# Side-chain swaps in a nanobody against inosine-5-monophosphate dehydrogenase

The starting design was a 113-residue nanobody, modelled against helices and loops of a betaproteobacterial inosine-5-monophosphate dehydrogenase.

Target sequence: MPMRKVGDVIRGQTVVTAARTLSVFEASKKMAQARVGAIMVVEGERLTGLFTERDALNRVLATGLDPTRTTLADVMTTTLQTIDAEQPLGHAMHLMFEGGFRHVPVVKGDRPIGMVSARDALGTEMIAFEQELEQRASITELL

Starting design: QVQLQESGGGLVQPGGSLRLSCAASGTIISISFMGWYRQAPGKERELVASINEGGSKNYAESVEGRFTISRDNVKNTLYLQMNSLKPEDTAMYYCRDADRDSWGQGTQVTVSS

Predicted structure:
Amino acid sequence: MPMRKVGDVIRGQTVVTAARTLSVFEASKKMAQARVGAIMVVEGERLTGLFTERDALNRVLATGLDPTRTTLADVMTTTLQTIDAEQPLGHAMHLMFEGGFRHVPVVKGDRPIGMVSARDALGTEMIAFEQELEQRASITELL
Amino acid sequence: QVQLQESGGGLVQPGGSLRLSCAASGTIISISFMGWYRQAPGKERELVASINEGGSKNYAESVEGRFTISRDNVKNTLYLQMNSLKPEDTAMYYCRDADRDSWGQGTQVTVSS
């Protein structure tokens, strides 16, 4: 079974971003409305950081910072591992496993074009498996 | 195992300075969200300063302009430079790795004449 490419997983995604000056409170509302577990922080079109639900818990709430007075720049992750759309989904899964994180930004150059989550990666593999089973069933029907 | 060990506390006169150190093992402070906390007698532990992996710093209002958080990535050590110390800065000071919720044992700072 051929491995899906990252570009296939992110096709049609709305890219959810924020400026580094946005408050954690407003960023969290944006993440909730978009139903994403992470938001990409940009300067212009350049990816500069990542802020996740895990960061909100550990770096903001459990640290005792005020989400309305704390900016993404204060708490975002800036040492980023990214991937491009032409790479296999398995490489994104490997990065997440080795790094202990659940989200990998997908970039073209420095510009974010999507994000792969561990949940999205698993769902995509299940869909591919089901499609293969249906293809085999169709061939059997010709007999 | 994460281990954090603070040092550099002591007795100092008002207006004086101290530099606290936090030596870390089992974690890499250059890619962790690190912070200093303090606890005065009869008070709750409070955040004093924090630093993310990109070097963005945050300070409690009561210490801003007087304290500086920094790190040495080679020594894997977090610092707190405390200048213009006041009696209300008297507390036990703790180092924390927020990403792993790991704490040091603390170092006492006493500001008194």

Numbering runs sequentially along each chain, without an antibody scheme. The binder's CDR2 loop lay along target residues Ala73 to Thr78, while Phe33 in CDR1 rested on target Arg59 and Val75. In CDR3, Asp99 paired with that same arginine, and framework Leu47 covered target Thr63 and Leu65.

All structures and binding effects here were computed, not observed. Each step modified the best design so far, the parent sequence, and only predicted improvements were carried forward.

## Arg96 to Asn

Arg96 in CDR3 hydrogen-bonded to target Thr63. With Asn in its place, the predicted verdict was weaker binding. Asn96 only grazed Thr63, and the binder shifted, rearranging its CDR2 contacts. The longer arginine may have helped to set its orientation.

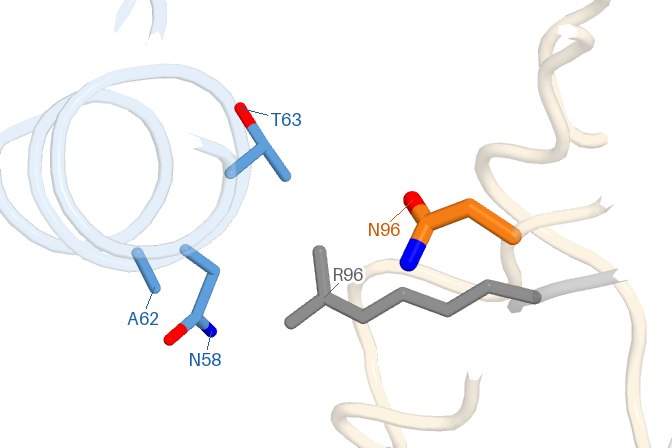
Arg96 to Asn, with the old side chain gray, the new one orange, and target Asn58, Ala62 and Thr63 blue. Only one of the repeated predictions is pictured each time, with dashes for its possible hydrogen bonds; the text counts only contacts that most of the models share.

## Ala98 to Val

Ala98 in CDR3 scarcely reached target Asn58 and Thr63. Swapping it for Val appeared to improve modelled binding, and the change was kept. Val98 settled against Thr63, and its added bulk probably outweighed the contacts that binder Leu47 and Arg96 lost with that threonine.

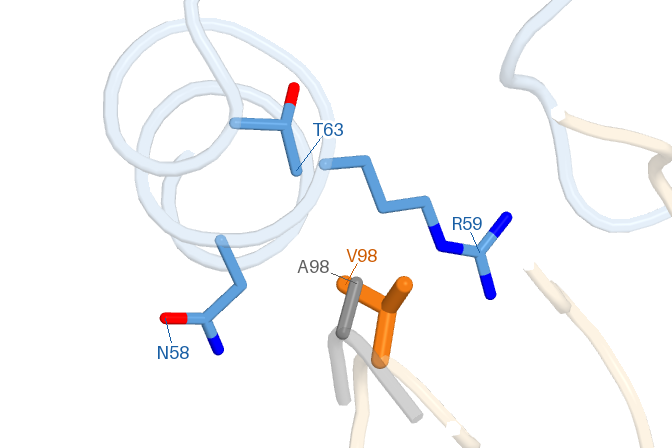
Ala98 to Val beside target Asn58, Arg59 and Thr63.

## Asn52 to Thr and Ser56 to Asp

Both CDR2 residues hydrogen-bonded to the target backbone at Ala73; Asn52 also bonded to that of Met76 and touched Asp74. The swapped pair was predicted to fall far below the parent sequence. No reliable binding arrangement emerged. Thr may have been unable to reproduce the amide's bonds, or Asp may have been repelled by target Asp74.

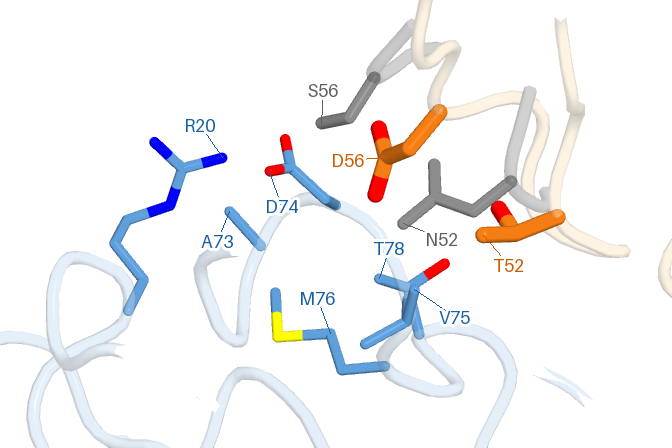
Asn52 to Thr and Ser56 to Asp near target Ala73, Asp74 and Met76.

## Glu53 to Ser and Ser56 to His

Glu53 in CDR2 brushed target Thr77, Thr78 and Thr79, while Ser56 bonded to the target's Ala73 backbone. When Ser and His went in, predicted affinity fell. Yet Ser53 hydrogen-bonded to target Thr78, and His56 touched target Ala73 and bonded to Asp74. These contacts did not explain the decline.

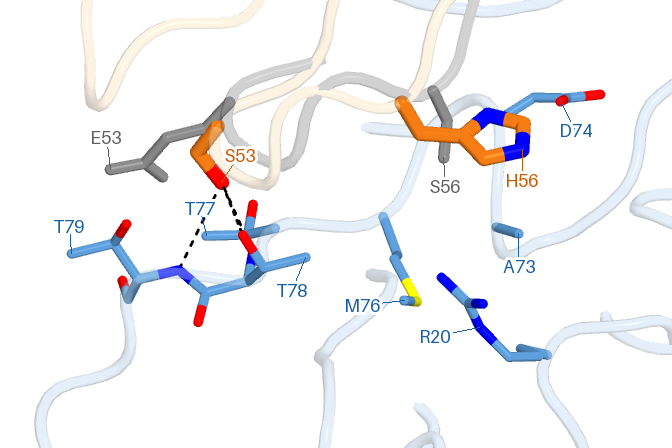
Glu53 to Ser and Ser56 to His near target Ala73, Asp74 and Thr78.

## Glu53 to Gly and Gly54 to His

Beside the loosely engaged Glu53, the backbone of binder Gly54 hydrogen-bonded to target Thr78. Once both swaps were made, the binder was expected to grip far more loosely than the parent sequence. It could not be placed with confidence, perhaps because moving the glycine altered how CDR2 turned.

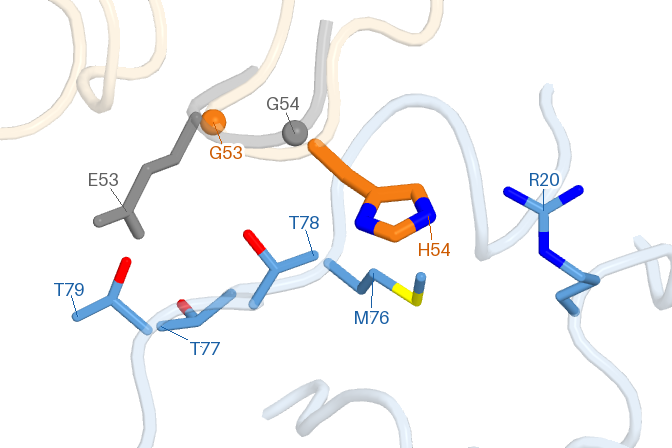
Glu53 to Gly and Gly54 to His beside target Thr77, Thr78 and Thr79.

## Asn52 to Val and Glu53 to Gln

Binder Asn52 held the target backbone at Ala73 and Met76, while Glu53 skimmed the three threonines. The computed verdict on these swaps was much poorer binding. The binder's position became uncertain. Valine's side chain cannot form hydrogen bonds, a plausible cause, although Gln53 may have contributed.

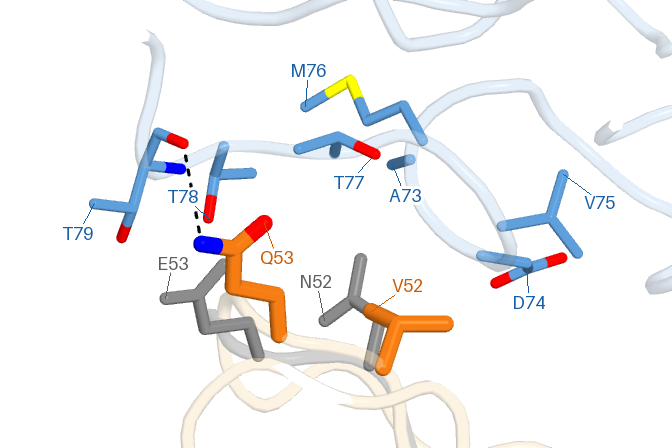
Asn52 to Val and Glu53 to Gln near target Ala73, Met76 and Thr77.

## Ile31 to Leu and Ser56 to Asn

Ile31 in CDR1 had no lasting target contact, and Ser56 bonded to the backbone of target Ala73. Together the swaps appeared to strengthen predicted binding, and both were retained. Leu31 lay against target Thr79, and Asn56 against Ala73. Leucine's different branching may have improved its reach, but neither swap was tested alone.

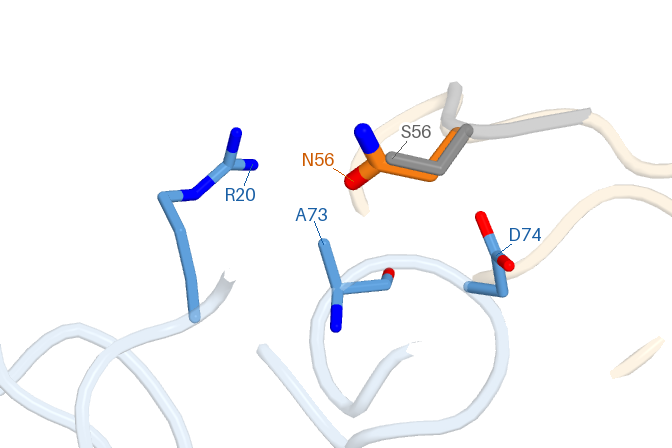
Ser56 to Asn beside target Arg20, Ala73 and Asp74.

## Ser30 to Thr and Glu53 to Gln

Ser30 in CDR1 lightly touched target Thr79, while Glu53 now formed a salt bridge with target Arg59 and leaned on Thr77. In the predictions, this pair greatly underperformed the parent sequence. Thr30 made no stable contact. Gln53 gained bonds to the target backbone at Thr78 and Thr79 but lost the salt bridge, suggesting that negative charge mattered here.

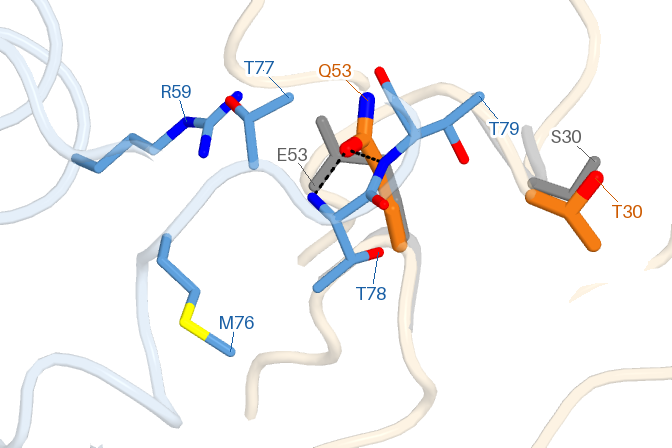
Ser30 to Thr and Glu53 to Gln near target Arg59, Thr78 and Thr79.

## Gly54 to Ser and Asp99 to Gln

Binder Gly54 bonded through its backbone to target Thr78, and Asp99 formed a salt bridge with target Arg59. With both replaced, predicted affinity dropped sharply. No dependable complex was obtained. Crowding of the loop, loss of the charge pair, or both could have been responsible.

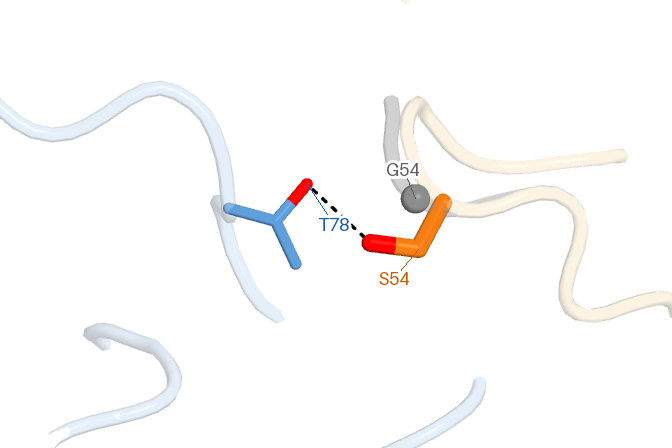
Gly54 to Ser beside target Thr78.

## Glu53 to Asp and Asn58 to Leu

In CDR2, Glu53 engaged target Arg59 and Thr77, and the binder's Asn58 hydrogen-bonded to target Asp74. After these swaps, the modelled grip was tighter, and the variant became the parent sequence.

Asp53 gave up the salt bridge but nestled against target Thr77 and Thr78, bonding to both backbone and side chain of Thr78 and Thr79. Leu58 rested on target Leu65 and Asp74. The shorter acid probably suited the threonine loop's hydrogen-bond donors, while leucine offered nonpolar contact. Together they apparently outweighed a lost salt bridge between binder Glu61 and target Arg69, and the approach of binder Asp99 to the like-charged target Asp55.

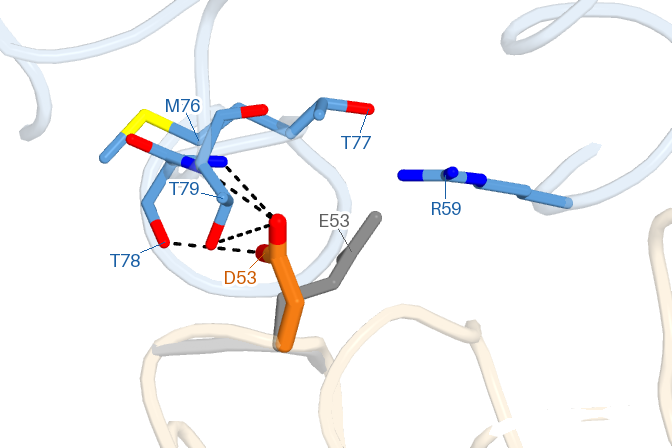
Glu53 to Asp beside target Arg59, Thr77, Thr78 and Thr79.

## Asn56 to Ser

Binder Asn56 sat against target Ala73. On restoring Ser, predicted binding held about steady, so Asn stayed. Ser56 hydrogen-bonded to target Asp74, apparently an even trade between small polar residues.

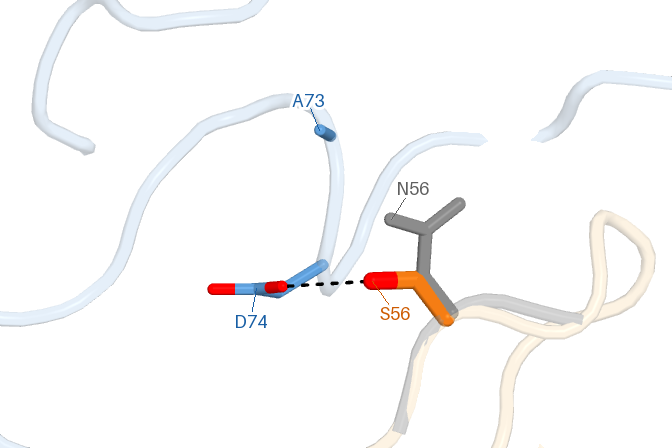
Asn56 to Ser beside target Ala73 and Asp74.

## Asp53 to Pro and Asp99 to Phe

Binder Asp53 bonded to target Thr78 and Thr79, and Asp99 paired with target Arg59 near Asp55. The swaps appeared to impair modelled binding severely. No trustworthy placement remained, plausibly because two polar anchors had gone at once; proline may also have distorted CDR2.

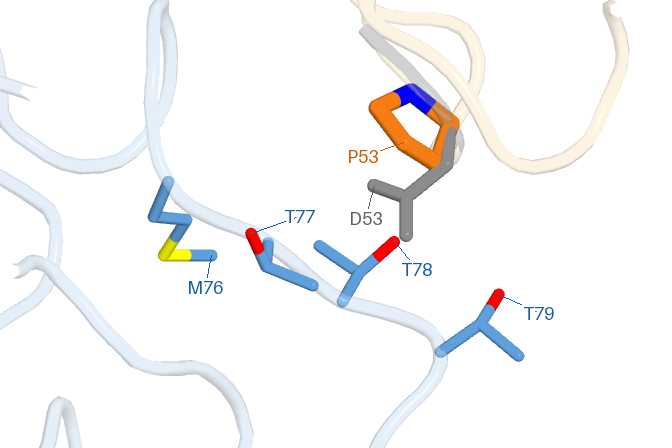
Asp53 to Pro beside target Thr77, Thr78 and Thr79.

## Asn56 to Ser and Asp99 to Pro

Binder Asn56 touched target Ala73, while Asp99 held its salt bridge to target Arg59. This combination was computed to trail the parent sequence by a wide margin. Ser56 again bonded to target Asp74, but Pro99 hardly met Arg59. Since Ser56 alone had been neutral, proline was the likely cause, through lost charge or a constrained backbone.

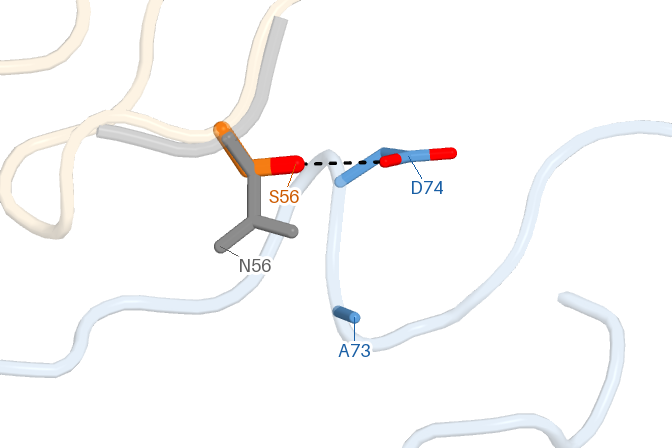
Asn56 to Ser with target Ala73 and Asp74.

## Phe33 to Trp

Phe33 in CDR1 pressed against target Arg59 and Val75. When Trp was introduced, predicted affinity fell steeply. The larger ring kept both partners, and binder Tyr37 gained a bond to target Thr63. However, binder Asn52 and Asn56 lost their packing against target Asp74 and Ala73, suggesting that the bulk displaced CDR2.

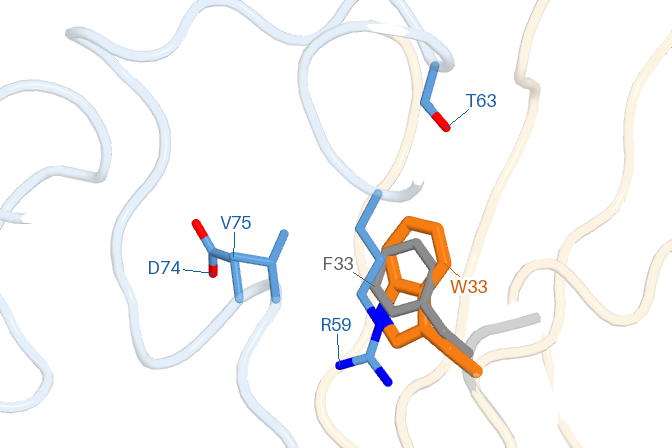
Phe33 to Trp beside target Arg59 and Val75.

## Leu31 to Ile and Asp53 to Glu

Binder Leu31 touched target Thr79, and Asp53 bonded to the threonine loop. Once both reverted, the expected grip was far looser than that of the parent sequence. Ile31 scarcely reached Thr79, and Glu53 exchanged the hydrogen bonds for a salt bridge with target Arg59. A close fit to the loop seemed worth more than that charge pair.

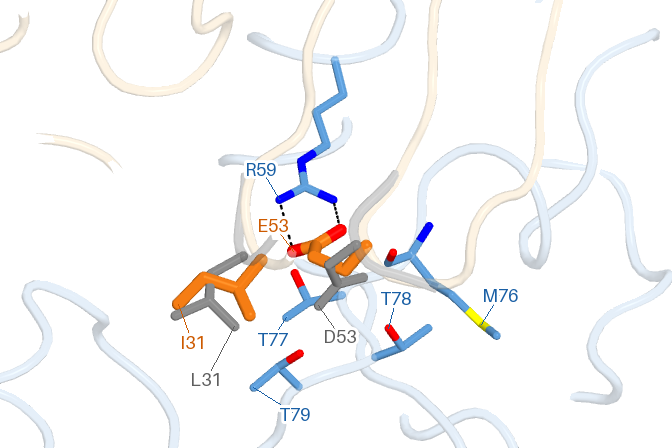
Leu31 to Ile and Asp53 to Glu near target Arg59, Thr78 and Thr79.

## The final design and what the predictions favored

The best design carried Ile31 to Leu, Glu53 to Asp, Ser56 to Asn, Asn58 to Leu and Ala98 to Val. It was predicted to bind far better than the start, with a confidently modelled interface.

Final sequence: QVQLQESGGGLVQPGGSLRLSCAASGTIISLSFMGWYRQAPGKERELVASINDGGNKLYAESVEGRFTISRDNVKNTLYLQMNSLKPEDTAMYYCRDVDRDSWGQGTQVTVSS

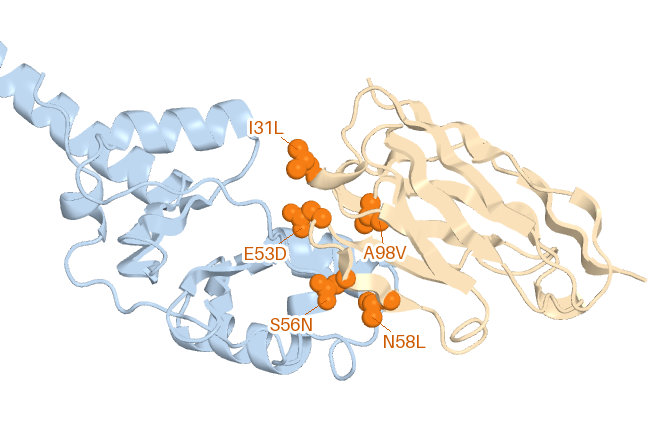
The final complex, with the target pale blue, the binder pale orange, and side chains that differ from the start as orange spheres.

The predictions favored a CDR2 fitted closely to target Ala73 through Thr79: an amide at binder position 52 to bond with backbone, a short acid at 53 for the threonines, glycine at 54, and Asn or Ser at 56. Around it, they favored moderately sized nonpolar residues, with Leu31, Leu58 and Val98 introduced against target Thr79, Leu65 and Thr63, respectively. Target Arg59 was best served by the binder's Phe33 ring and Asp99 charge.

Single swaps argued against enlarging binder Phe33 to Trp or shortening Arg96 to Asn. Every step that replaced Asn52, Gly54 or Asp99, or removed the acid at 53, also lowered predicted binding, although these swaps came in pairs, leaving their individual roles less certain.